A nanobody against a phage ABA sandwich domain protein

The target is a bacterial protein containing a phage ABA sandwich domain. Its site consists of strands and adjoining loops, where aromatic side chains lie among charged ones.

Target sequence, possibly one domain of the protein: MISPVLPIVSESMAESLKKLGFSDMTPFCYRDGVLTEFKEDLLLAPSLQEVQAWIGRRKRLDVLVYREVFFNEVGKFYAVIINRKDGMMRETAKCPTYNLALETGLKVAINFLGKKKRRRKR

Starting nanobody: QVQLVESGGGSVQAGGSLRLSCAASGYIGNFFLVGWFRQAPGKEREGVAALRTRFGNQYYADSVKGRFTVSLDNAKNTVYLQMNSLKPEDTALYYCAALKLPGSVLDRPELYDYWGQGTQVTVSA

Backbone model:
């Protein structure tokens, strides 16, 4: 039984990351939808934090998580995606947890990168 | 240059209603948040209500919850503040303000980038 300390991406997200060129070493992988320890030639399964770092370094998209403070109340979370190439910023809907906000922001970033890759092939 | 123009202020008796409008010269969806602030004589400017322009989330000060509603009409590029069950304590100059970029602390006036001129609301006993 695998029990990672950090939240690991879903298999679907891991597949999207592979298509975008993610190849950093990860301690975990997917084999047939099951999370396992790293082995060569398996689908790499990064943590949300490892994806955040990779997207920042390799794709110049910063994914940040903010917590709202409004009228003296500490609120929910949301993510902000910053494209360092042009300074454009986009926020997400609110999420009840930090990790859900991070995951949501990373999905937005991955989707943006997927659309950009399709345009270049055309 | 973004301009915000408030309208709809006036005088009403306690228990009455008013609807404030904040029309923006530029596309209002370019802002992260549009907020309503008010300042009564002898008091500091305080947040009243705010709206996430792209997601519709609404935020209210405790003093106005259940009585005030903030809303957005994208077609008119206008944010509204519907004020019901008005009390003399609601008497103030009301300002519309916009925050362009996301942040954590959302109710501090000094963090807002654009401001309207204000519209007076007076509630008599």

Numbering is sequential along each chain, not by an antibody scheme. All structures and binding effects here, however plausible, are computed rather than measured.

At the start, the binder's CDR3 runs along target residues R67 to F71, pairing backbone to backbone with V69. CDR2 forms salt bridges to target E68 and E91. This design is the first lead.

F55→I, in CDR2, is predicted to underperform the current lead. Phenylalanine rests against target E91, T92 and A93, whereas isoleucine misses T92. Its branching close to the backbone may suit this position poorly.

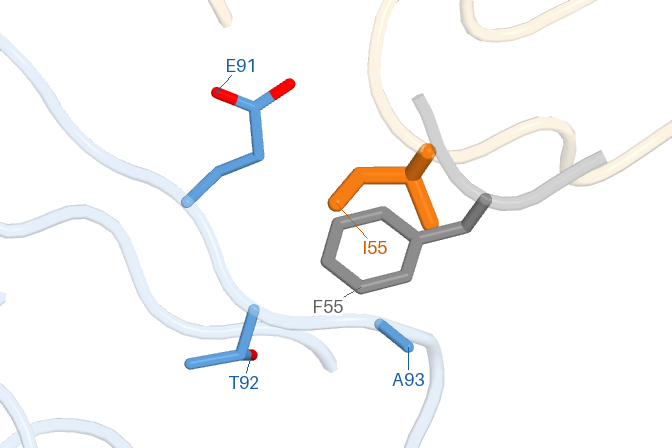
F55→I beside target E91, T92 and A93, with the old side chain gray, the new one orange and target residues blue. The close-ups each come from a single predicted structure, whose polar contacts are dashed; a bond that most other predictions lack is treated as absent in the text.

R54→K + Y59→N + G103→D + L106→D greatly weakens predicted binding. No reliable pose emerges. In the lead, R54 pairs with target E91, Y59 hydrogen-bonds to E68, G103 bonds through its backbone to Y78, and L106 lies against E68 and F70. An aspartate beside E68 could be repelled, but no substitution can be singled out.

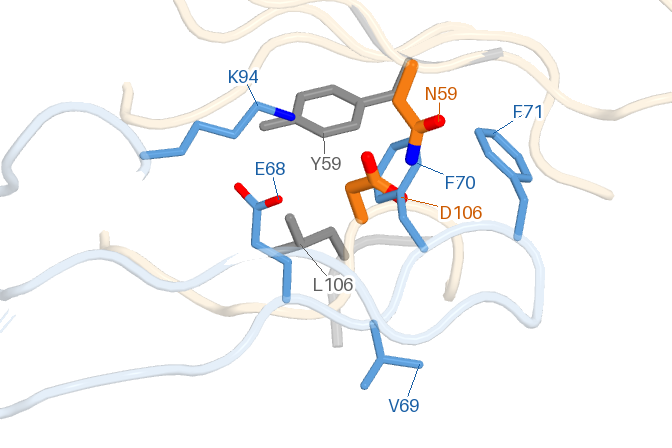
Y59→N and L106→D laid onto the earlier pose, near target E68, V69 and F70.

The F55→L form is modelled as on a par with the current lead, which is retained. Leucine only grazes target E91, T92 and A93, so the ring's packing appears dispensable. Lost contact alone therefore does not explain the isoleucine result.

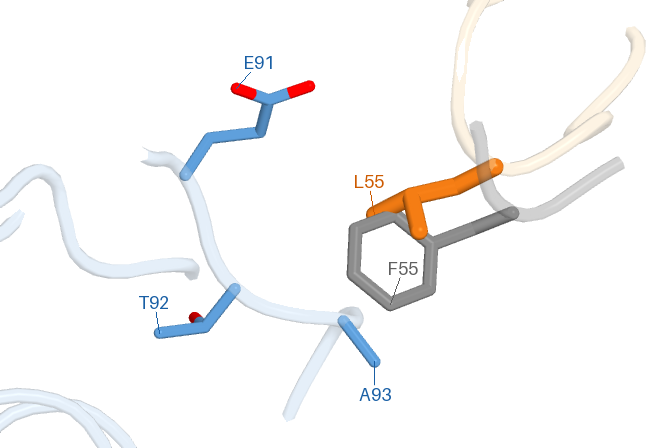
F55→L beside target E91, T92 and A93.

Y59→F hurts predicted binding badly. The complex no longer settles into a dependable pose. This CDR2 tyrosine lies against target E68, F70 and K94 and hydrogen-bonds to E68. Only its hydroxyl is removed, which suggests that this bond is an important anchor.

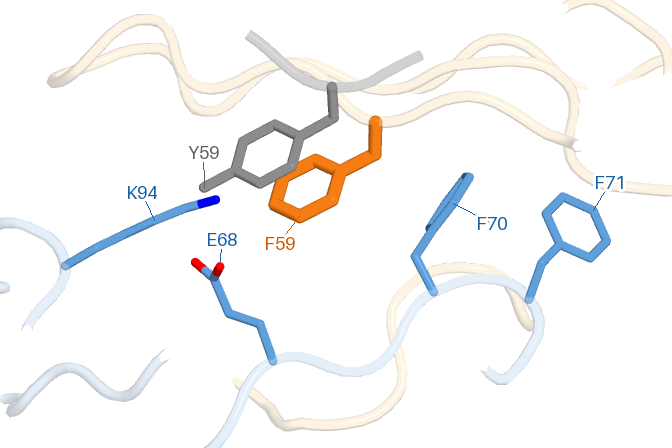
Y59→F near target E68, F70 and K94.

R52→P + F55→Y + N57→F + S104→N is a heavy predicted loss. The binder's placement becomes uncertain. Proline cannot reproduce R52's salt bridge to target E68 or its bond to the T92 backbone. The other substitutions alter packing around target E91 to K94 and the serine bonded to R67, so the cause may be shared.

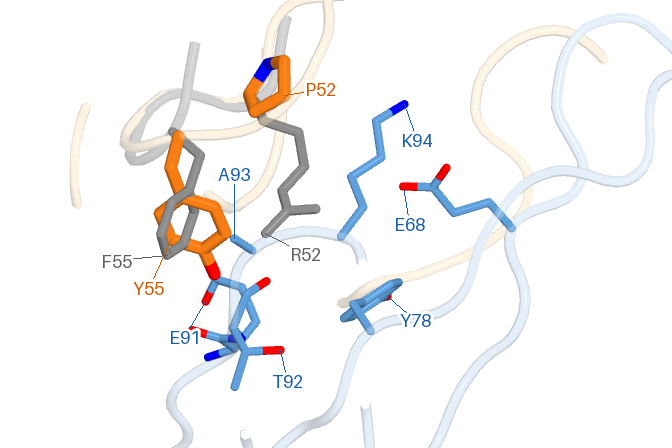
F55→Y and R52→P laid onto the earlier pose, near target E68 and E91 to K94.

F32→Y + R54→G + F55→L + P102→D is expected to fall far below the current lead. No convincing pose is found. F32, in CDR1, originally contacts target Y78 and E91. Glycine removes the salt bridge to E91, and aspartate brings charge to the largely nonpolar patch of target Y78, V80 and M89. Either could be costly, while F55→L alone is tolerated.

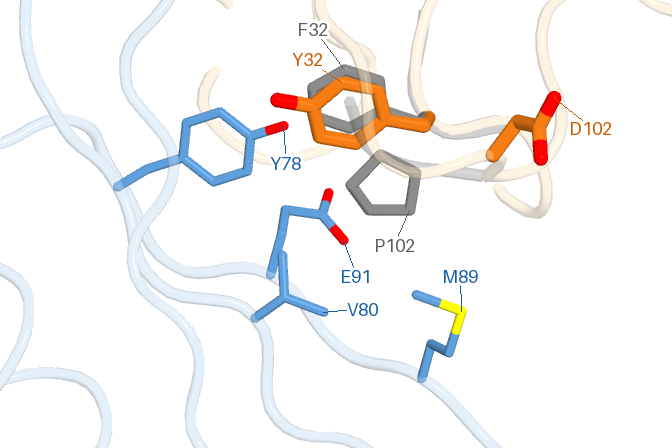
F32→Y and P102→D laid onto the earlier pose, near target Y78, V80, M89 and E91.

A50→W + R52→K + N57→D + P102→F strengthens predicted binding and becomes the current lead. Tryptophan extends the contact with target F70 to F71. Lysine keeps the E68 salt bridge but loses the T92 bond, and aspartate adds a salt bridge to target K94. F102 covers proline's patch and also reaches target Y66 and E91, while binder L101 leaves M89. Broader aromatic packing and charge pairing are both plausible contributors.

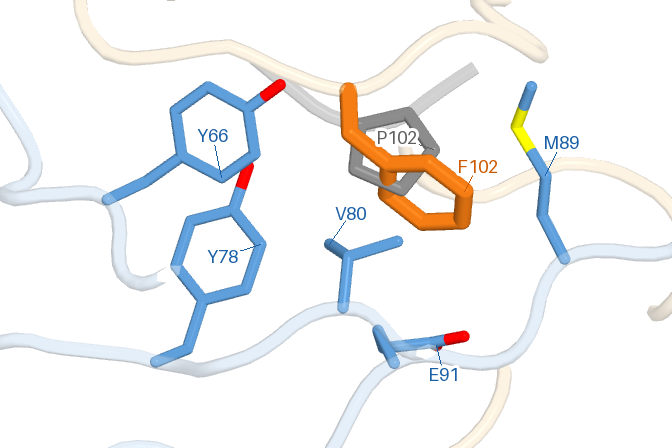
P102→F among target Y66, Y78, V80, M89 and E91.

The Q58→T form is modelled as far worse than the current lead. It yields no trustworthy pose. This CDR2 glutamine has no lasting contact with the target, so the contacts do not explain the loss.

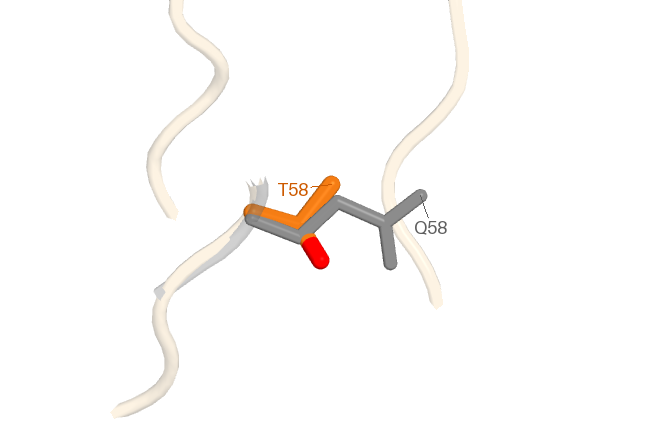
Q58→T laid onto the earlier pose, with no target residue close enough to draw.

L101→R helps predicted binding and is carried forward. Neither side chain holds a steady target contact in this background. Replacing an unengaged hydrophobic residue might favor the CDR3 conformation, but that is conjecture.

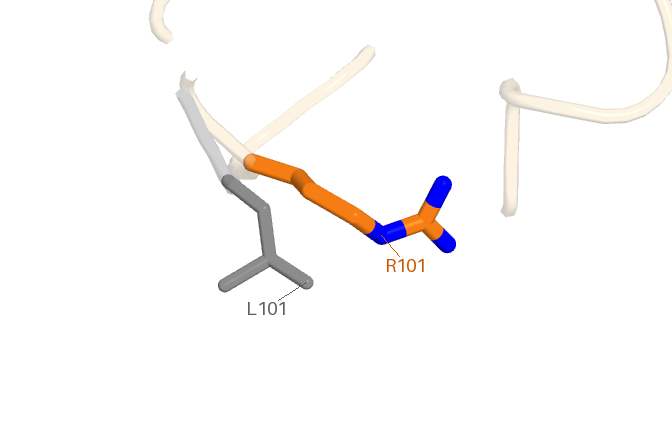
L101→R, with no target residue close enough to draw.

F55→L + Q58→T + L99→R + L111→K is a predicted gain and becomes the current lead. L55 keeps only target E91, and the other substituted positions make no steady contact before or after. Binder D107 gains packing on target F71, while D57 loses its K94 salt bridge and F102 leaves Y78. These shifts do not readily explain the gain. Q58→T, damaging alone, is accommodated here, so its effect seems to depend on context.

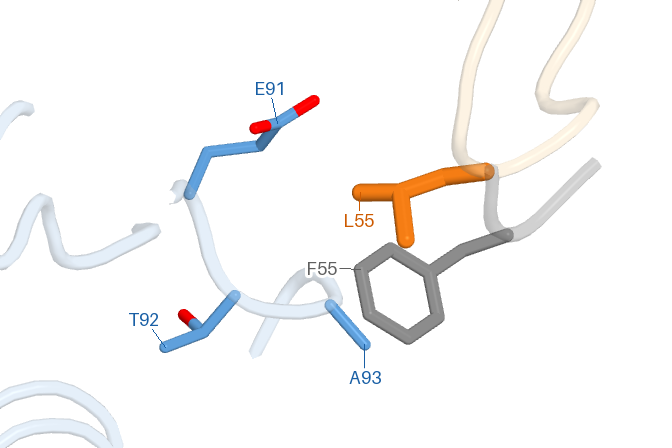
F55→L beside target E91, T92 and A93.

W50→G + S104→I + L106→Y + R108→L is predicted to trail the current lead by far. No reliable pose remains. Glycine strips away the ring against target F70 and F71, isoleucine lacks the hydroxyl that bonds to R67, and leucine cannot replace R108's hydrogen bond to N72. Tyrosine may also crowd the backbone pairing with target V69.

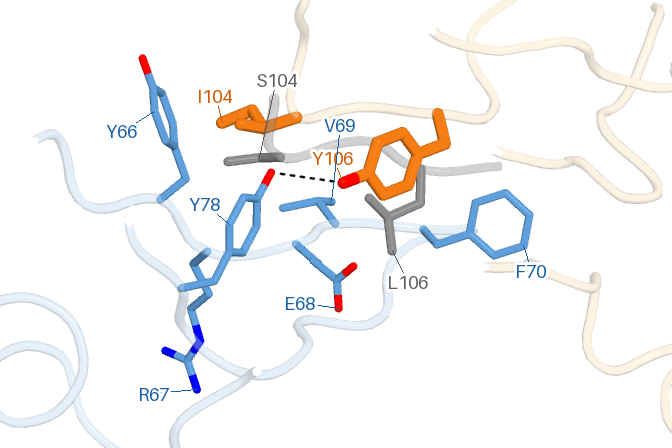
S104→I and L106→Y along target Y66 to F70.

K52→R + D57→N + F102→P + S104→T sharply weakens predicted binding. Yet arginine pairs with both target E68 and E91, asparagine rests on K94, and threonine keeps serine's hydrogen bonds. Proline touches target Y66, Y78, V80 and M89 but misses E91. Binder V105 loses target V69, and binder D62 approaches the like charge of target E73. Those changes may contribute, but the contacts hardly explain so large a loss.

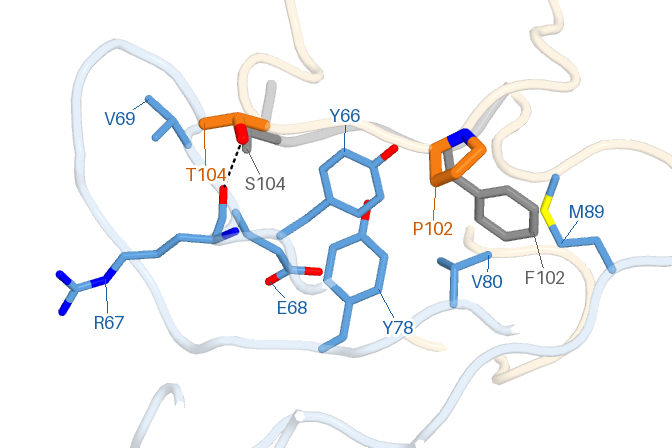
F102→P and S104→T near target R67, V69, Y78, V80 and M89.

The K52→M + R54→Y + G103→L + S104→G form is modelled as much worse than the current lead. Its pose is unresolved. The salt bridges to target E68 and E91 both lose their positive partners, and the hydroxyl bonded to R67 disappears. Leucine may also obstruct the close backbone approach to target Y78.

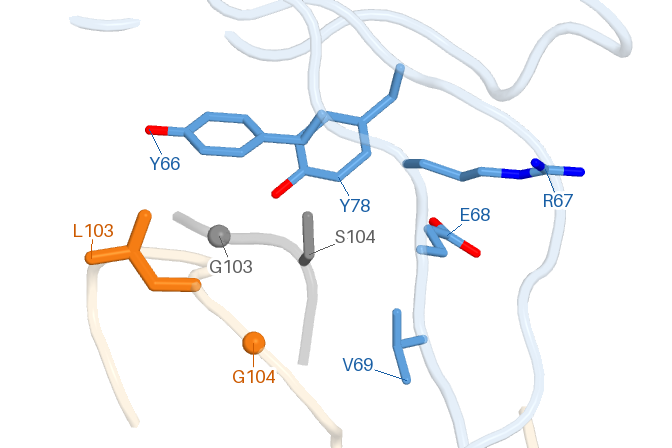
S104→G and G103→L laid onto the earlier pose, near target R67, V69 and Y78.

W50→A + K52→R + F102→P + S104→Y severely hurts predicted binding. Alanine merely brushes target F70, arginine bonds to the T92 backbone instead of E68, and proline again misses E91. Tyrosine lies against target Y66 and R67 without serine's hydrogen bonds to R67 and V69. Although binder K65 gains a salt bridge to target E73, the pattern suggests a loosened strand pairing and weaker aromatic packing.

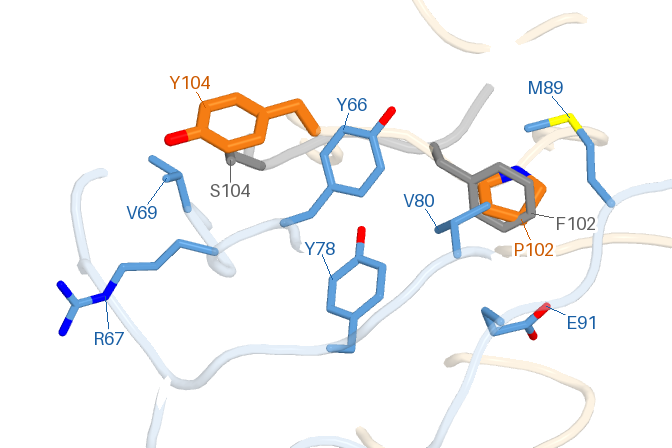
F102→P and S104→Y near target Y66, R67, V69, V80 and M89.

F102→Y is predicted to be neutral, and the current lead stays. Tyrosine keeps target V80, M89 and E91, adds Y66 and Y78, and hydrogen-bonds to E91. The new bond may only repay the cost of taking these polar groups out of water.

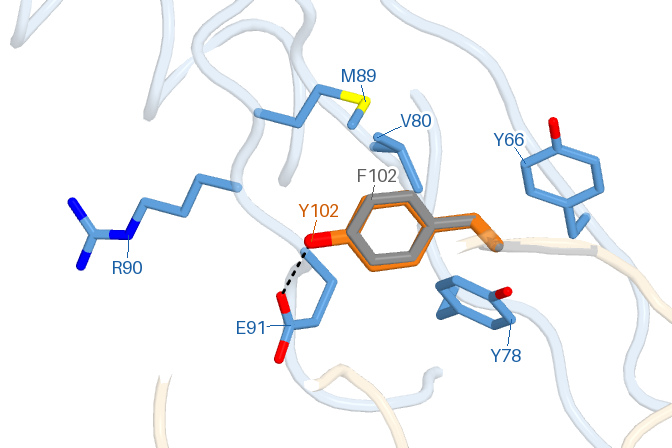
F102→Y among target Y66, Y78, V80, M89 and E91.

L55→H + D57→N + F102→S + G103→L is expected to rank far below the current lead. No dependable pose forms. In the lead, L55 touches target E91 and D57 scarcely reaches K94. The likelier liabilities are serine, too small and polar to cover target V80 and M89, and leucine in place of the glycine bonded to Y78, though neither is tested alone.

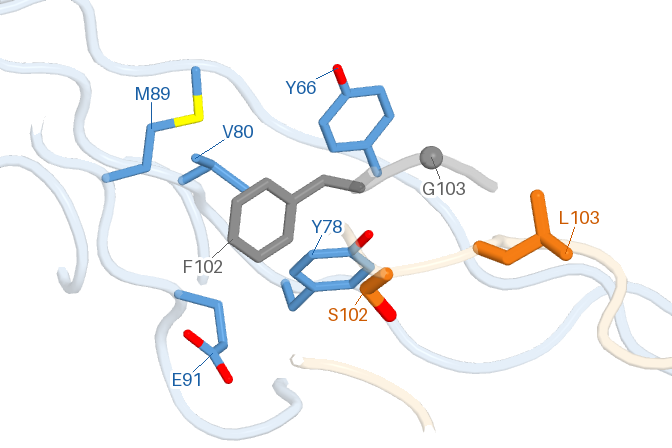
F102→S and G103→L laid onto the earlier pose, near target Y78, V80, M89 and E91.

The best design overall carries A50→W + R52→K + F55→L + N57→D + Q58→T + L99→R + L101→R + P102→F + L111→K. It is predicted to bind far better than the start, with a confidently modelled interface.

Final nanobody: QVQLVESGGGSVQAGGSLRLSCAASGYIGNFFLVGWFRQAPGKEREGVAWLKTRLGDTYYADSVKGRFTVSLDNAKNTVYLQMNSLKPEDTALYYCAARKRFGSVLDRPEKYDYWGQGTQVTVSA

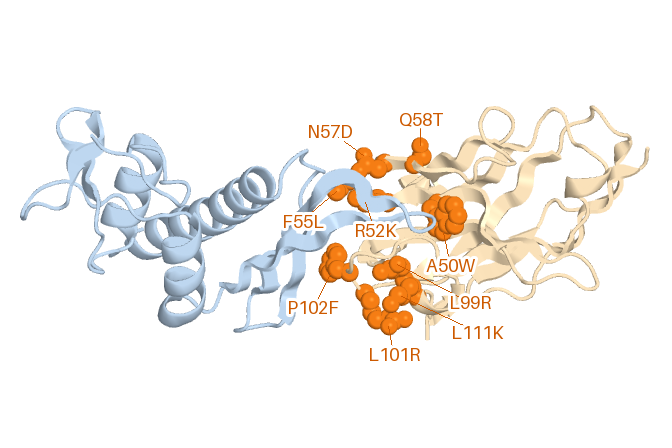
The final complex, with the target pale blue, the binder pale orange and side chains that differ from the start as orange spheres.

The predictions favor a binder whose CDR3 pairs with the target strand at V69, with glycine at 103, serine at 104, leucine at 106, and D107 and R108 meeting the target's F71–N72 loop. They favor tryptophan at binder position 50 against target F70 and F71, and phenylalanine or tyrosine at 102 over V80 and M89. Target E68 and E91 are best met by the binder's positive K52 and R54, with F32 also against E91. Position 55 accepts leucine or phenylalanine more readily than isoleucine.

The clearest single preference is to keep the Y59 hydroxyl directed at target E68. The predictions also disfavor combinations that remove the salt bridges to E68 and E91, enlarge binder positions 103 and 104, or put small polar residues at 102, although these warnings rest on grouped substitutions.